Edits to a nanobody directed at a Thermotogae glyoxalase-domain protein

The target was a glyoxalase/fosfomycin resistance/dioxygenase domain-containing protein from Thermotogae, possibly a single domain of it. The site was a surface of strands and adjoining loops that mixed aromatic, aliphatic and polar side chains.

Target sequence: MEIQVATISVSSLERARVFYEEILGFEPDIFYEQTNWQSYKLDGTAGFGIIETPGLKRNRNSDILNFRITGVEELWNRIKDTVEIDTPLETTPYGILKFVIRDPDGFRIGFVEKIEA

Starting nanobody (VHH), 118 residues: QVKLEESGGGLVQAGGSLRLSCAASGSTFGTVFMGWFRQAPGKEREFVADIFVAAGITYYADSVKGRFTIYRDNYKNTVYLQMNSLKPEDTAVYYCNAVDQLRSRIYWGQGTQVTVSS

Residues are numbered sequentially along each chain, not by an antibody scheme. All structures and outcomes were computed, and none was measured in an assay.

In the starting model, the binder's CDR1 lay against target Q4, Y32, T35 and W37, its CDR2 against T7, Y32 and T35, and its CDR3 against D29, I30, Y32, W37 and T45. Binder framework residues F37 and F47 met target Q34. Each design was made by editing the running best, initially the starting nanobody, and was compared with it.

1. The binder was altered by G30R+S104A, and its predicted grip on the target was greatly loosened. No reliable pose emerged. In CDR1, G30 had only grazed target Q4, while S104 in CDR3 had hydrogen-bonded to target D29. Alanine lacks the hydroxyl for such a bond, and arginine adds bulk and charge, so either edit could have been responsible. Neither was kept.

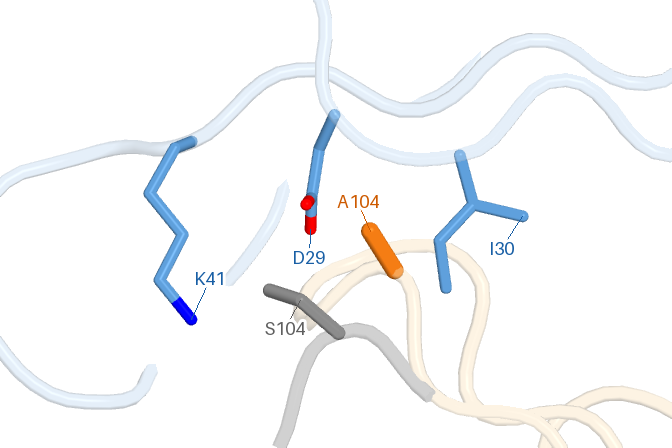
S104A near target D29, I30 and K41, with the variant laid onto the earlier design's pose (old side chain gray, new one orange, target residues blue). Here and below, any dashes link polar atoms that lie close in one sampled model; the description keeps to bonds found in a majority of the models.

2. Against the target, the M34R form was predicted to perform better than the running best. Neither methionine nor arginine at this CDR1 position made steady contact with the target, so the contacts did not explain the gain. M34R was carried forward.

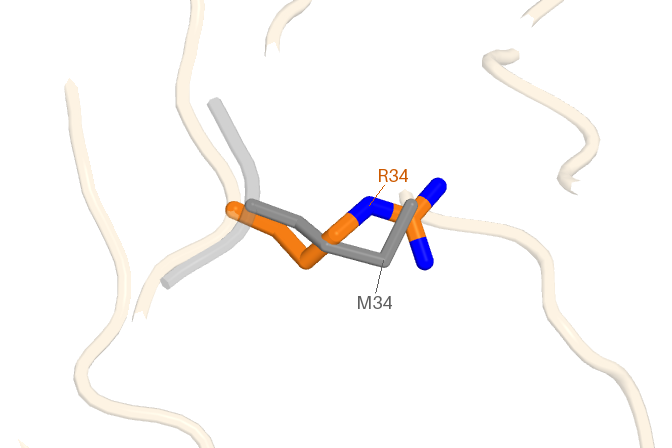
M34R, with no target residue close enough to be drawn.

3. With V32M in CDR1, modelled binding dropped. Valine had rested against target W37. Methionine kept that contact and also reached target V5, but the backbone hydrogen bond from binder F29 to target Q4 disappeared. The longer side chain may have gained its extra contact by displacing the loop. Valine was retained.

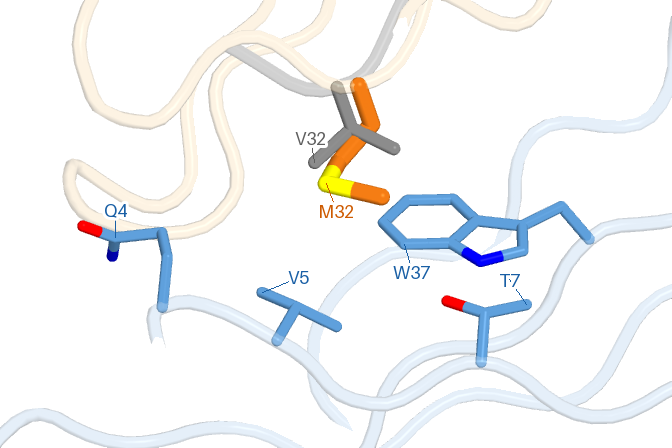
V32M with target Q4, V5, T7 and W37.

4. Judged against the running best, the G30S+S104P variant's predicted hold was far looser, and its placement was uncertain. Binder G30 had only brushed target Q4, whereas S104 by then formed hydrogen bonds with both target D29 and K41. Proline removes the hydroxyl and constrains the backbone, a plausible cause, although the edit at position 30 could not be excluded. Both edits were dropped.

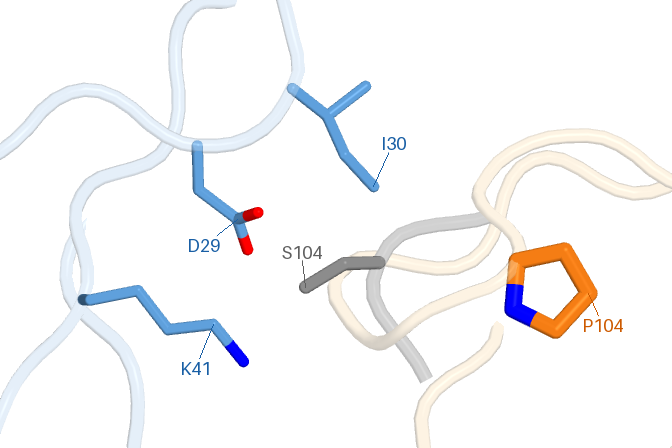
S104P near target D29, I30 and K41, with the variant laid onto the earlier design's pose.

5. The edit F33S in CDR1 sharply loosened the predicted grip and left no dependable pose. The phenylalanine ring had lain against target Y32, T35 and W37. A small, polar serine probably could not cover this largely aromatic patch. F33 stayed.

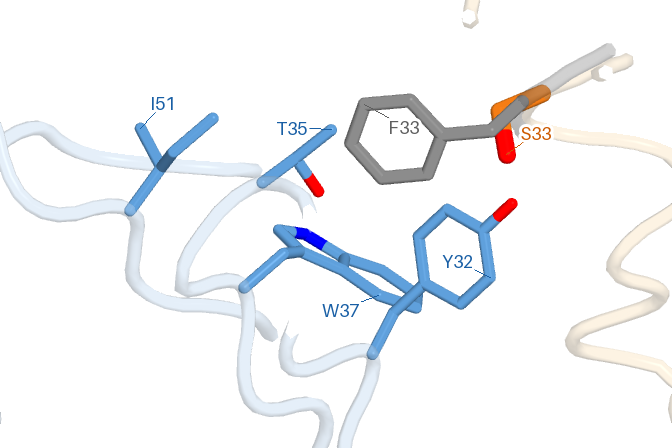
F33S with target Y32, T35, W37 and I51.

6. The I106P form was predicted to perform far worse than the running best and could not be placed with confidence. I106, in CDR3, had supplied a nonpolar contact with the ring of target Y32. Proline may have both shortened that reach and distorted the backbone. The edit was discarded.

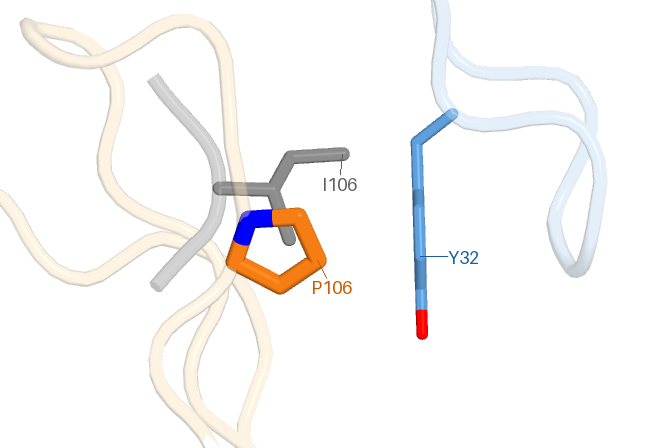
I106P with target Y32.

7. With R105H in CDR3, modelled binding held about steady. Arginine and histidine alike made only marginal contact with target I30, which suggested that the interface depended little on this side chain. The running best kept R105.

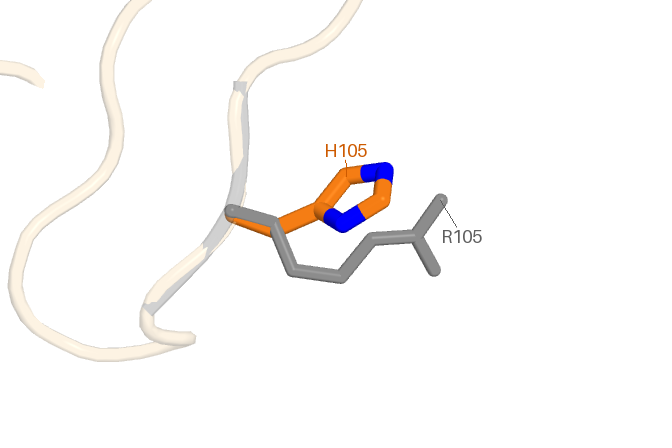
R105H, with no target residue near enough to be shown.

8. Compared with the running best, the F29S variant's predicted hold was firmer. This CDR1 phenylalanine had leaned on target Q4 and formed a backbone hydrogen bond with it. Serine gave up the packing but preserved the bond. The ring thus seemed dispensable beside this polar target residue, though the contacts did not show why its removal helped. F29S was carried forward.

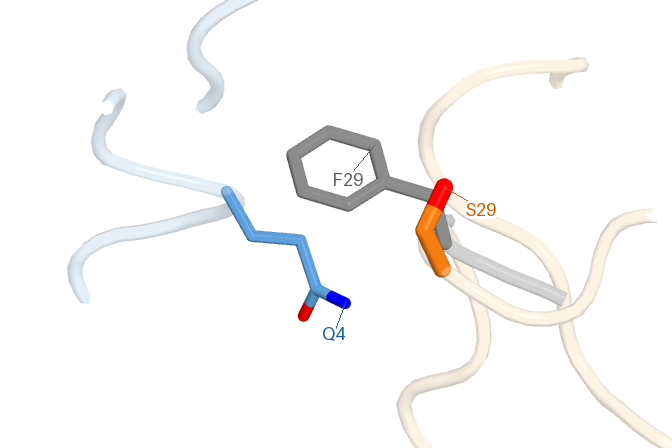
F29S with target Q4.

9. The binder was altered by T31A in CDR1, and its predicted grip loosened. The backbone hydrogen bond to target Q4 gave way to a glancing contact. In CDR2, D50 also lost contact with target T35, and F52 with target I51. Alanine has the same backbone groups, so the threonine side chain probably acted indirectly, by holding the loop in position. T31 was retained.

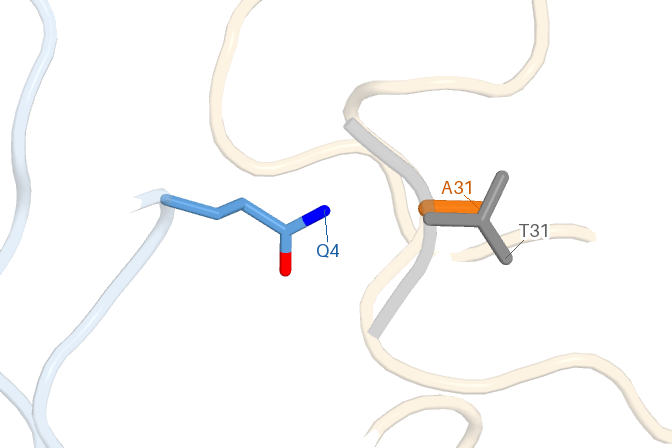
T31A with target Q4.

10. Against the target, the G30A+F33I form was predicted to perform far worse than the running best, with no trustworthy pose. Binder G30 had scarcely met target Q4, while F33 had spanned target Y32, T35 and W37. Isoleucine is hydrophobic but lacks a flat ring. Its substitution was the likelier cause given F33S, but the two edits were not separated, and neither was kept.

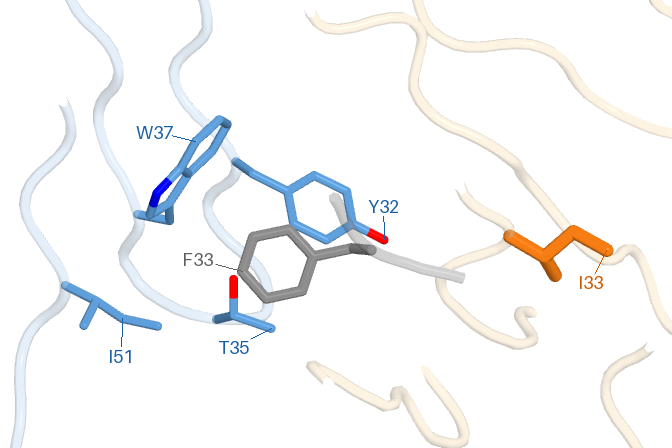
F33I near target Y32, T35, W37 and I51, with the variant laid onto the earlier design's pose.

11. With F33L alone, modelled binding fell steeply and no convincing pose remained. Leucine kept the nonpolar character of the side chain that had contacted target Y32, T35 and W37. Taken with the serine and isoleucine variants, this suggested that the patch needed the size and flat face of an aromatic ring. F33 again stayed.

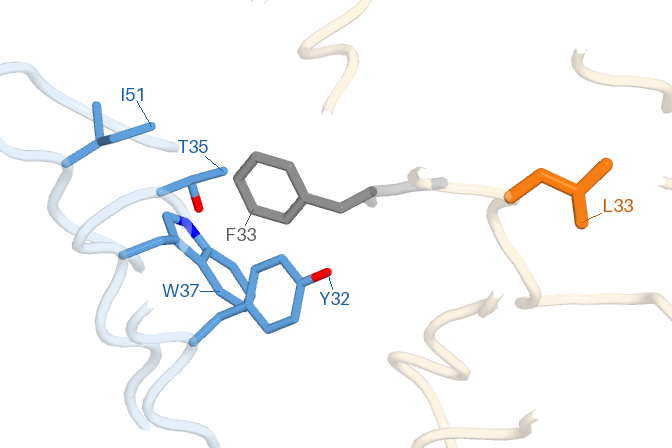
F33L near target Y32, T35, W37 and I51, with the variant laid onto the earlier design's pose.

12. Judged against the running best, the Q101Y variant's predicted hold was far looser, and its pose was unresolved. At this stage the CDR3 glutamine rested against target V5. A bulky, rigid tyrosine may not have fitted the space used by a slender, flexible side chain. The edit was not kept.

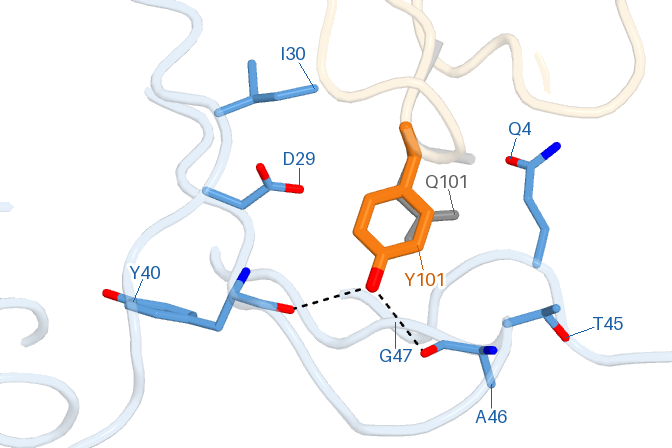
Q101Y with target Q4, D29, I30, Y40, T45, A46 and G47.

13. The edit Y59H in CDR2 greatly loosened the predicted grip, leaving the binder without a reliable placement. Tyrosine had lain against target T35. The smaller, more polar histidine ring may have covered it poorly, although this contact alone hardly explained so large an effect. Y59 was retained.

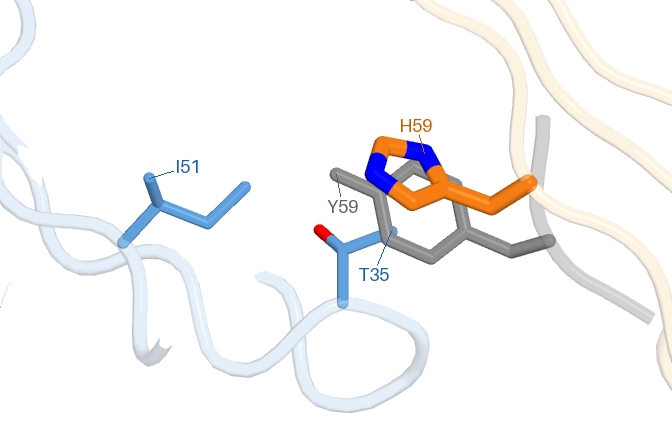
Y59H with target T35 and I51.

14. The D50T+V53L form, with both edits in CDR2, was predicted to perform better than the running best. D50 had hydrogen-bonded to target Y32 and packed against Y32 and T35, whereas threonine only grazed them. Position 53 made no steady target contact with either side chain, and binder S104 lost its hydrogen bond to target K41. The contacts therefore did not account for the gain. Removing a charge from the interface might have helped, but neither edit was tested alone. Both were carried forward.

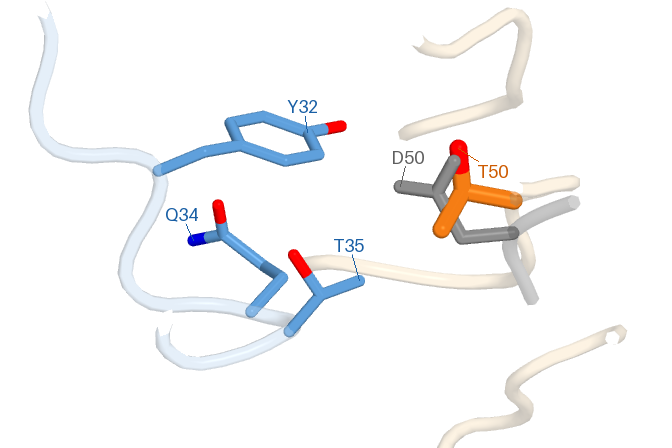
D50T with target Y32, Q34 and T35.

15. With L102F+R103S in CDR3, modelled binding rose. Leucine had contacted target T45, and phenylalanine reached both T45 and Q4. Position 103 had no steady target contact before or after. Elsewhere, binder V32 gained contact with target V5, binder Q101 gained a hydrogen bond to target D29, and binder S104 regained its bond to target K41. The larger ring may have helped seat the loop, but the credit belonged to the pair. Both edits were carried forward.

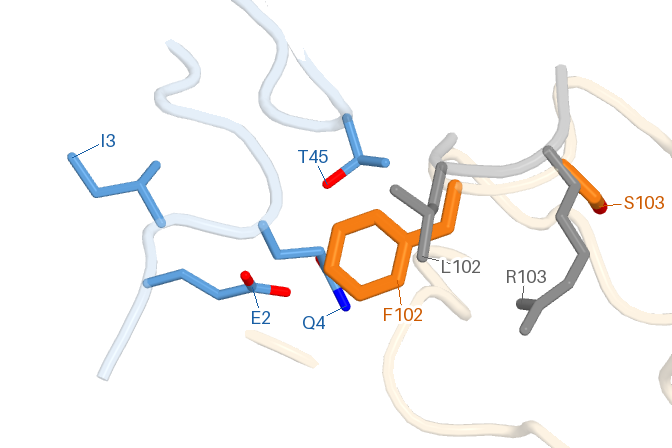
L102F+R103S with target E2, I3, Q4 and T45.

16. Compared with the running best, the S104T variant's predicted hold was looser. Serine's hydrogen bonds to target D29 and K41 were replaced by packing against D29 and I30, and binder V32 lost contact with target V5. Threonine retains a hydroxyl, but its extra methyl group probably disturbed the bonding geometry. Like the alanine and proline variants, this was consistent with a need for a small, unbranched polar side chain. S104 stayed.

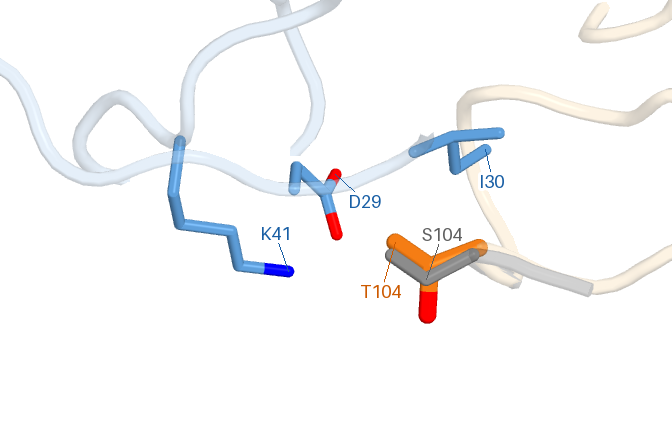
S104T with target D29, I30 and K41.

17. The binder was altered by Q101M, and its predicted grip loosened. Glutamine by then hydrogen-bonded to target D29 and S39 and lay against G47. Methionine packed against target V5, W37, S39 and G47 but made neither bond, and binder V32 again lost contact with target V5. Wider nonpolar contact apparently did not compensate for the amide. Together with Q101Y, this suggested that both the shape and the polarity of glutamine mattered. Q101 was retained.

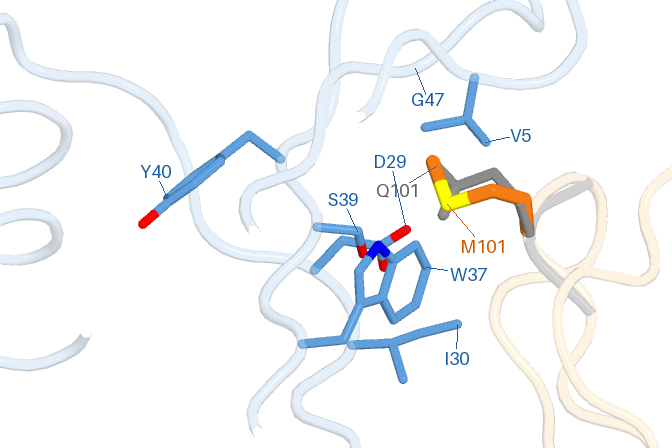
Q101M with target V5, D29, I30, W37, S39, Y40 and G47.

The best design overall was design 15, which carried F29S+M34R+D50T+V53L+L102F+R103S. It was predicted to bind far better than the starting nanobody, although confidence in its modelled interface was only moderate.

Final sequence: QVKLEESGGGLVQAGGSLRLSCAASGSTSGTVFRGWFRQAPGKEREFVATIFLAAGITYYADSVKGRFTIYRDNYKNTVYLQMNSLKPEDTAVYYCNAVDQFSSRIYWGQGTQVTVSS

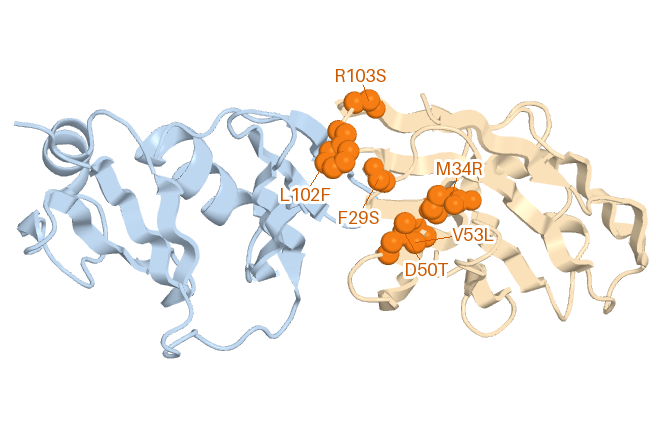
The whole final complex, with the target pale blue, the binder pale orange and the side chains that differ from the start as orange spheres.

The predictions favored an aromatic and nonpolar centre flanked by well-placed hydrogen bonds. At the centre, they favored the ring of binder F33 over target Y32, T35 and W37, with a compact V32 beside it, Y59 on target T35 and I106 on target Y32. Binder F37, F47, F52, N97 and V99 also contacted the target but were never varied.

On the polar flank, the predictions favored an amide at binder position 101 for target D29 and S39, and serine at 104 for target D29 and K41. At target Q4, they favored backbone hydrogen bonds from binder S29 and T31, with no need for a ring at 29. Binder F102, lying against target Q4 and T45, was favored together with S103, as was T50 together with L53. R34 was favored without an evident interface role.

The predictions argued against aliphatic or small polar replacements for binder F33, histidine at 59, alanine at 31, tyrosine at 101 and proline at 106. Binder G30 was changed only alongside other edits, so its own tolerance remained unknown. Above all, extra packing was disfavored when it came at the cost of hydrogen bonds to the target, as with V32M, S104T and Q101M.